The surface this antibody Fv covers is a short helix and its flanking loops on an XRE family transcriptional regulator from Pseudomonadota. It is a mostly polar patch, with a phenylalanine and a lysine set among serines and amide side chains.

The target sequence: MNPIKAIRERLGVTQAELAQGMNCSQSNVSFYEKGQTVPPQAAKALIAFAAEREQVVTFDQIYADSTQPAA

The starting Fv: VH: QITLKESGPTLVKPTQTLTLTCTFSGFNWDIDIVLISWIRQPPGKALEWLASIFRDGDKLNNPSLKSRLTVTKDTSKNQVVLTMTNMDPVDTATYYCAREFNSYDGFSAFDVWGQGTLVTVSS VL: DIQMTQSPSSLSTSVGDRVTITCRASQGINSRLAWYQQKPGKAPKLLIYAASTLQSGVASRFSGSGSGTDFTFTISSLQPEDVATYFCQQSFNEPFTFGQGTKLEIK

Here is the predicted structure of the unmutated complex.
Amino acid sequence: MNPIKAIRERLGVTQAELAQGMNCSQSNVSFYEKGQTVPPQAAKALIAFAAEREQVVTFDQIYADSTQPAA
Amino acid sequence: QITLKESGPTLVKPTQTLTLTCTFSGFNWDIDIVLISWIRQPPGKALEWLASIFRDGDKLNNPSLKSRLTVTKDTSKNQVVLTMTNMDPVDTATYYCAREFNSYDGFSAFDVWGQGTLVTVSS
Amino acid sequence: DIQMTQSPSSLSTSVGDRVTITCRASQGINSRLAWYQQKPGKAPKLLIYAASTLQSGVASRFSGSGSGTDFTFTISSLQPEDVATYFCQQSFNEPFTFGQGTKLEIK
Repeated sequence: MNPIKAIRERLGVTQAELAQGMNCSQSNVSFYEKGQTVPPQAAKALIAFAAEREQVVTFDQIYADSTQPAA
Repeated sequence: QITLKESGPTLVKPTQTLTLTCTFSGFNWDIDIVLISWIRQPPGKALEWLASIFRDGDKLNNPSLKSRLTVTKDTSKNQVVLTMTNMDPVDTATYYCAREFNSYDGFSAFDVWGQGTLVTVSS
Repeated sequence: DIQMTQSPSSLSTSVGDRVTITCRASQGINSRLAWYQQKPGKAPKLLIYAASTLQSGVASRFSGSGSGTDFTFTISSLQPEDVATYFCQQSFNEPFTFGQGTKLEIK
């Protein structure tokens, strides 16, 4: 399972809700779940969004299957 | 050269179903981070986004029109098809297909547009 | 839905003048704002995205600025070929929405 999709399902939110929390569009979230490399700022926003929900998300979890963390 | 071109009927009657085809060329949908979108413009009014479709067939729809819209693709023909049911005179507009790109930083815009096709719904 | 309100609705000015068009979003959109030019009978053309990034191949006299809810589009020195209607568009949340447009004419 794509790591962004796994995180979103663990948080129990929709793509639209995650997009709102990450300050991006639903199409952005959909591309991340399809394997687009998550930009660093979006990764930070995801971590912050999860923290607001008392969930710990790490950069290692976000980039687990992306293979290329540097842009 | 990236091109998109809309084709389909220019006149439909109320209650009929509109089917429009967008034929595109000049970019690789397998590589580029893009969607194909449908956008309409009623005469003298603002543009209205209708729907977007991903390469894998996933879709995003304008919620106000969700029950009336179907978007499909045929990647082998470089085509995207819009179907809109129960047409009404208020749906008279120029219909565009457009390419939506996403930058590495997650910003998007419609960077290439078809010429548009005027669809008139006459009572 | 996020409403996009443009001002003015029309503008008539002279070649060489500085043109300013504004766009206000009904909520913050984090610089996810594009500007388009549309000439009569033609499709829109993207000029600026991400509020201030000039699209490749677009003349440098066009610029954009702003963040949050208030955005400005500027033509530094109006040229005859710039007669068109200009639209802003937010790409922050679906449904993406467009301003009603500003019609620009030359006196």

Antibody residues carry the prefix VH or VL, and unprefixed residues belong to the target. Numbering runs sequentially along each chain. All structures and shifts in binding here come from computation, not experiment. Each mutant is built on, and compared with, the current lead, initially the starting Fv.

## Mutant 1: three loops

What happens with VH F54→M, VH D105→K and VL N30→S? Predicted affinity is far lower. VH F54 originally rests against S27, S30, F31 and K34, while the other two only graze the target. The mutant has no reliable modelled placement, so losing the ring is a plausible but unproven cause.

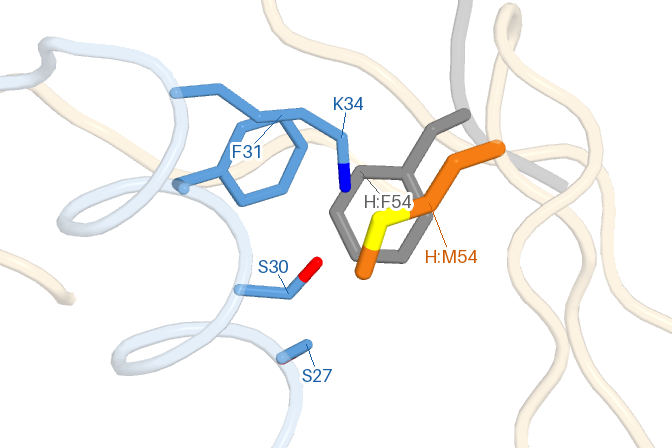
VH F54→M beside S27, S30, F31 and K34, with the old side chain gray, the new one orange and target residues blue. These views use one predicted model apiece and draw its polar contacts as dashes; the discussion ignores those that don't recur across predictions.

## Mutant 2: a CDR-H3 tyrosine

Does VH Y104→L make a difference? Predicted binding is essentially unchanged, and the swap is not kept. Tyrosine brushes Q36, P39 and A71, and leucine just P39, suggesting that this side chain contributes little.

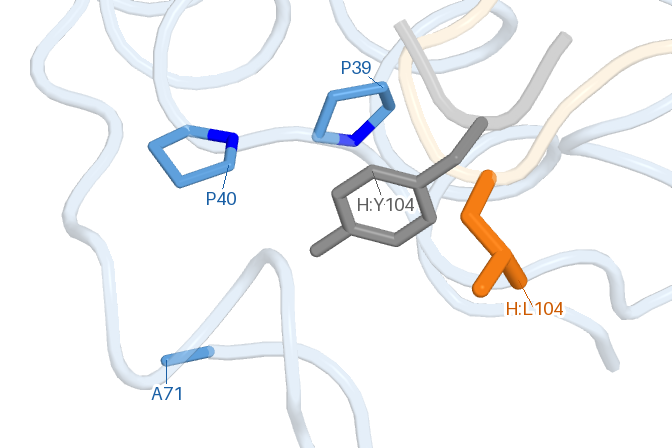
VH Y104→L near P39, P40 and A71.

## Mutant 3: added charges

How do VH F54→R, VH Y104→D and VL S91→R fare together? They make a much poorer predicted binder, with no dependable pose. Of the residues replaced, only VH F54 is closely packed, and a charge may suit its place beside F31 badly.

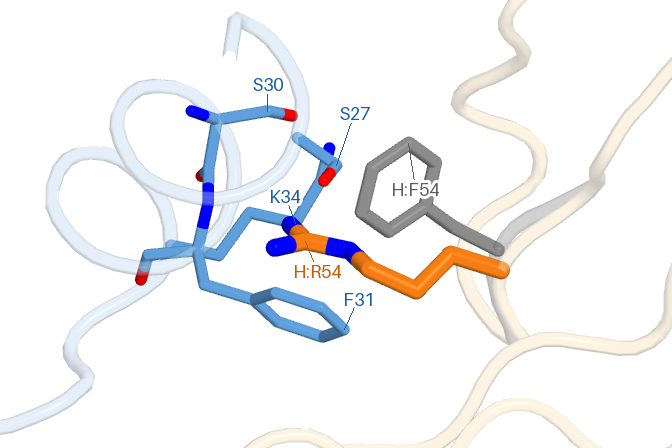
VH F54→R, laid onto the current lead's pose, with S27, S30, F31 and K34.

## Mutant 4: histidine, lysine and tyrosine

What about VH F54→H, VH E100→K and VL N30→Y? The set is predicted to impair binding severely, and its position on the target is uncertain. Histidine is smaller and more polar than the ring it replaces against the helix. However, the charge reversal at VH E100, which skims S27, could also matter.

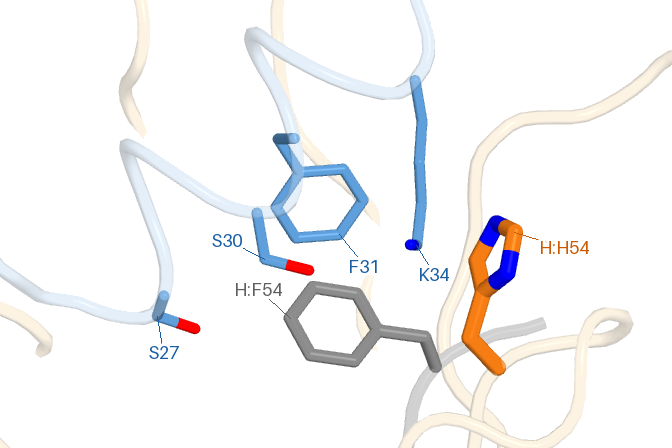
VH F54→H with S27, S30, F31 and K34.

## Mutant 5: arginine in CDR-L3

What does VL S91→R do alone? Predicted affinity is lower. Both side chains only graze S25, and VL F96 even gains packing against S27, so the contacts leave the loss unexplained.

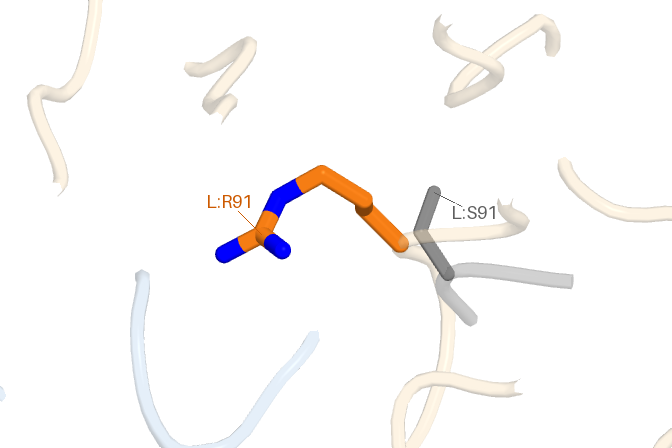
VL S91→R, with no target residue close enough to draw.

## Mutant 6: one hydroxyl

How does VH F54→Y compare? It is a far poorer predicted binder. Phenylalanine's fit against S27, S30, F31 and K34 gives way to no convincing pose. This swap stands alone, so the site appears intolerant of even a hydroxyl's extra bulk or polarity.

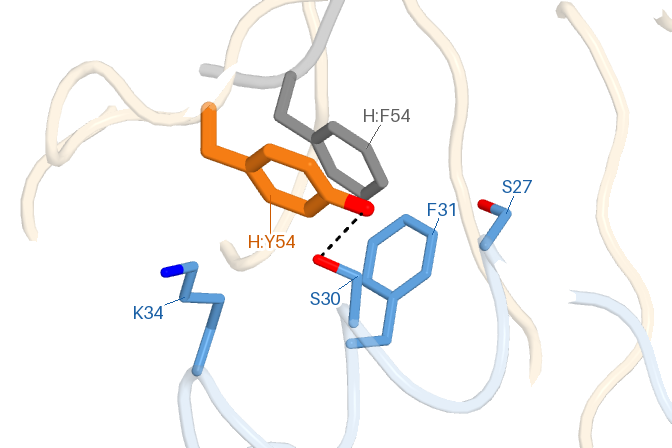
VH F54→Y next to S27, S30, F31 and K34.

## Mutant 7: CDR-H3 and CDR-L1

Where do VH N102→L, VH Y104→S and VL R32→N take the design? Toward lower predicted affinity. VH L102 trades a hydrogen bond to N28 for packing, and VL N32 leaves C24 and N28 for S25. The pose shifts, adding CDR-H3 hydrogen bonds but costing VH L60 and VL F92 their packing. No single swap can be blamed.

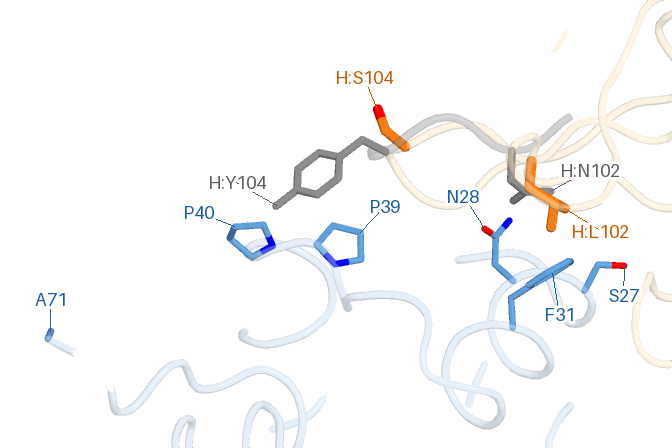
VH N102→L and VH Y104→S with S27, N28, F31 and P39.

## Mutant 8: moving a branch

Does VH I33→L matter? It is predicted to improve binding, and this mutant becomes the current lead. Both isomers lie against F31 and Q36. Elsewhere, hydrogen bonds form from the VH Y104 backbone to Q36 and from VL N93 to the C24 backbone, while VH D58 loses its packing with K34. Leucine's shape may let the loops settle better.

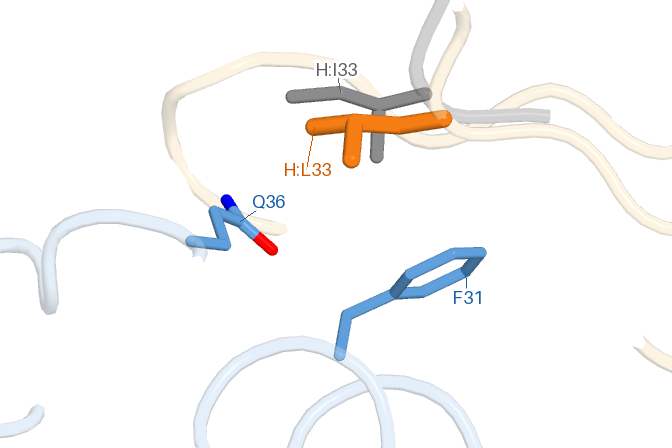
VH I33→L beside F31 and Q36.

## Mutant 9: a ring and a glycine

What follows from VH L35→F with VL N30→G? Predicted affinity stays about level, so the current lead stands. VH F35 reaches S30 as well as F31, but VH F54 loses contact with S27, S30 and F31, and glycine drops a hydrogen bond to the N23 backbone. Gains and losses may cancel.

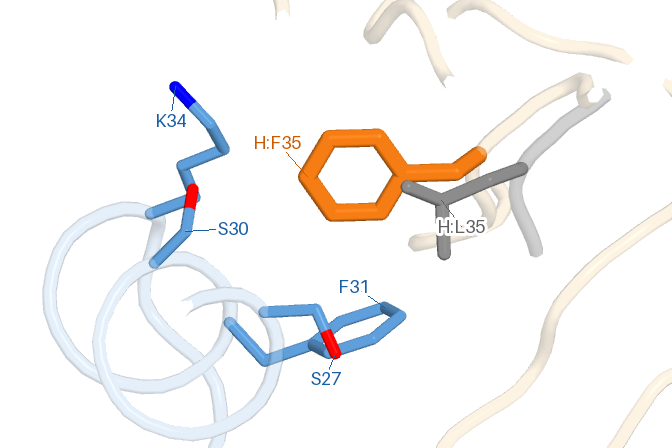
VH L35→F with S27, S30, F31 and K34.

## Mutant 10: larger VH side chains

How does the Fv respond to VH D58→K, VH N102→F and VH Y104→R? Predicted affinity falls sharply, and no trustworthy pose emerges. VH D58 forms a salt bridge with K34, so lysine there probably brings repulsion, though crowding F31 with another ring could contribute.

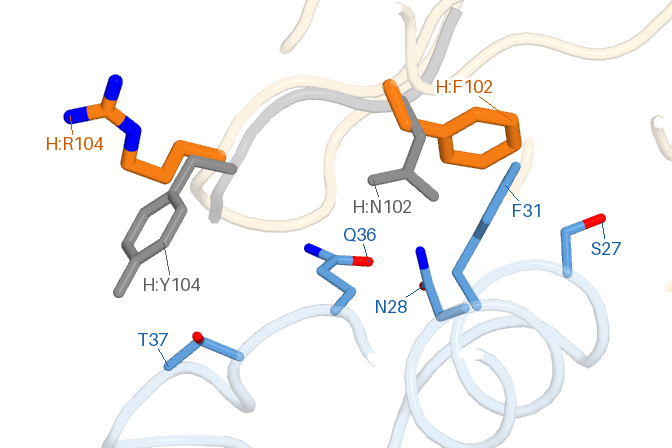
VH N102→F and VH Y104→R, laid onto the current lead's pose, near N28, F31, Q36 and T37.

## Mutant 11: close relatives

What do VH L35→I, VH D58→E and VL F92→Y yield? A poorer predicted binder. All three keep their contacts, while VH E58 adds a hydrogen bond to S30 and VL Y92 adds one to N23. The contacts offer no clear reason for the decline.

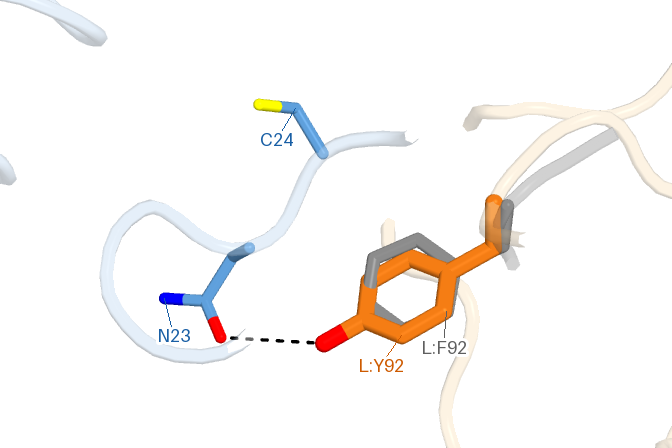
VL F92→Y beside N23 and C24.

## Mutant 12: arginine and aspartates

What is the effect of VH L60→R, VL N30→D and VL N93→D? They are predicted to impair binding. Arginine gains hydrogen bonds to Q15 and S30 but stops packing against S27. The aspartates lose the asparagines' bonds to the N23 and C24 backbones, and VL F92 loses its backbone bond to S25. Releasing this target loop may outweigh the gains.

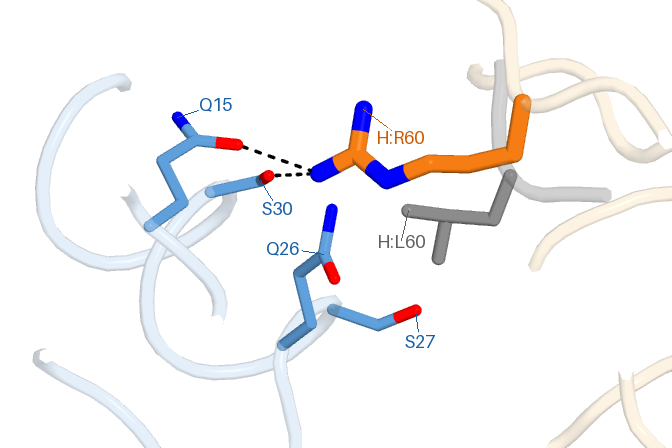
VH L60→R with Q15, Q26, S27 and S30.

## Mutant 13: acids and an amide

And VH D58→N, VL N93→S and VL E94→H? Predicted affinity is much lower, with no credible pose. VL E94 normally hydrogen-bonds to the S27 side chain and the backbone of Q26 and S27, at the start of the helix, where negative charge is generally welcome. Losing this along with the VH D58 salt bridge is a likely explanation.

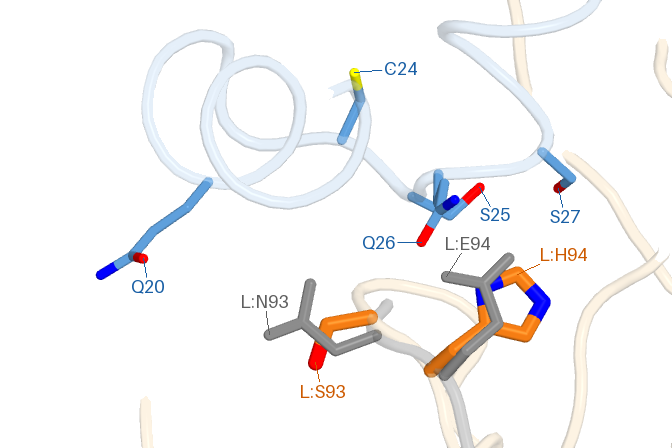
VL E94→H and VL N93→S near Q20, C24, S25, Q26 and S27.

## Mutant 14: hydrophobes and a lysine

How do VH L60→F, VH N102→L and VL N93→K play out? The result is a better predicted binder, and all three carry forward. VH F60 adds S30 to the packing against Q26 and S27. VH L102 extends beyond F31 to Y32 and Q36, while VL K93 gives up the bond to C24. Broader packing may be responsible, but no swap is isolated, and the same leucine appears in mutant 7.

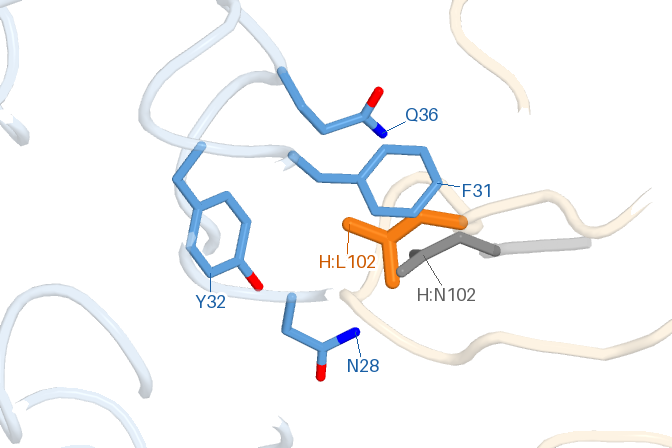
VH N102→L with N28, F31, Y32 and Q36.

## Mutant 15: a CDR-H3 pair

What comes of VH L102→S with VH S108→E? Predicted affinity is higher, and both are kept. VH S102 loses Y32 but still touches F31 and hydrogen-bonds to Q36. Where VH S108 hardly reaches N28, glutamate bonds to S25, S27 and N28 and leans on F31. That network plausibly drives the gain, though neither swap is tested alone.

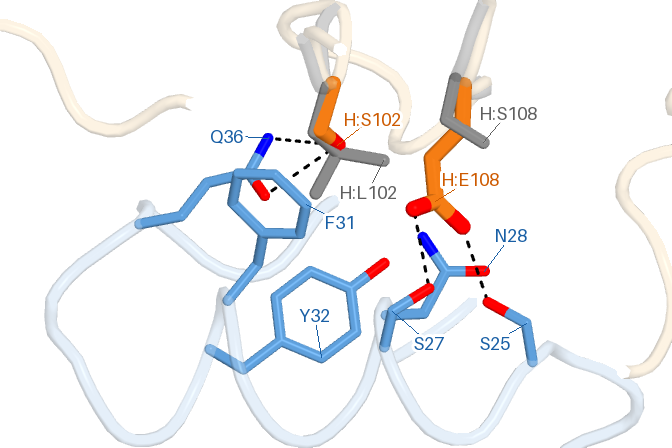
VH L102→S and VH S108→E among S25, S27, N28, F31, Y32 and Q36.

## What this surface asks for

Mutant 15 is the best overall, and a far better predicted binder than the start. It carries VH I33→L, VH L60→F, VH N102→S, VH S108→E and VL N93→K.

Its sequence: VH: QITLKESGPTLVKPTQTLTLTCTFSGFNWDIDLVLISWIRQPPGKALEWLASIFRDGDKFNNPSLKSRLTVTKDTSKNQVVLTMTNMDPVDTATYYCAREFSSYDGFEAFDVWGQGTLVTVSS VL: DIQMTQSPSSLSTSVGDRVTITCRASQGINSRLAWYQQKPGKAPKLLIYAASTLQSGVASRFSGSGSGTDFTFTISSLQPEDVATYFCQQSFKEPFTFGQGTKLEIK

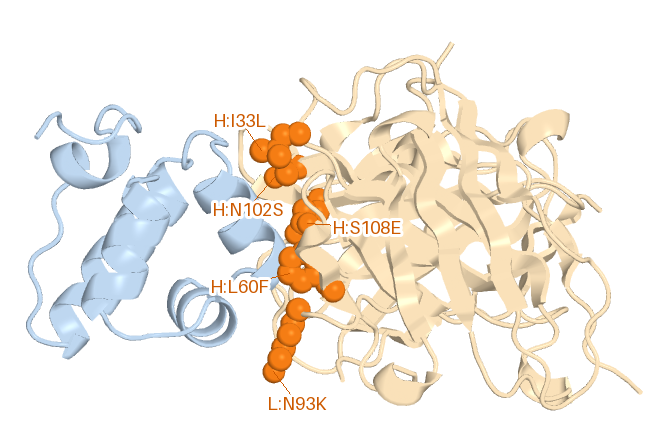
The final complex, with the target pale blue, the binder pale orange and side chains that differ from the start as orange spheres.

The predictions favor hydrophobic cover for the helix: VH L33, VH L35 and VH F54 around F31, with VH F60 over Q26 and S27. They also favor well-placed acids, with VH D56 and VH D58 pairing with K34, and VL E94 and VH E108 accepting hydrogen bonds along S25 to N28. Completing the interface, small, polar VH S102 meets Q36, VL R32 meets N28, and the VL F92 backbone holds S25.

The clearest swaps to avoid are VH F54→Y and VL S91→R. Other replacements of VH F54, and removing the charge at VH D58 or VL E94, also look risky, though that evidence comes from combined swaps. Extra hydrogen bonds alone do not guarantee higher predicted affinity.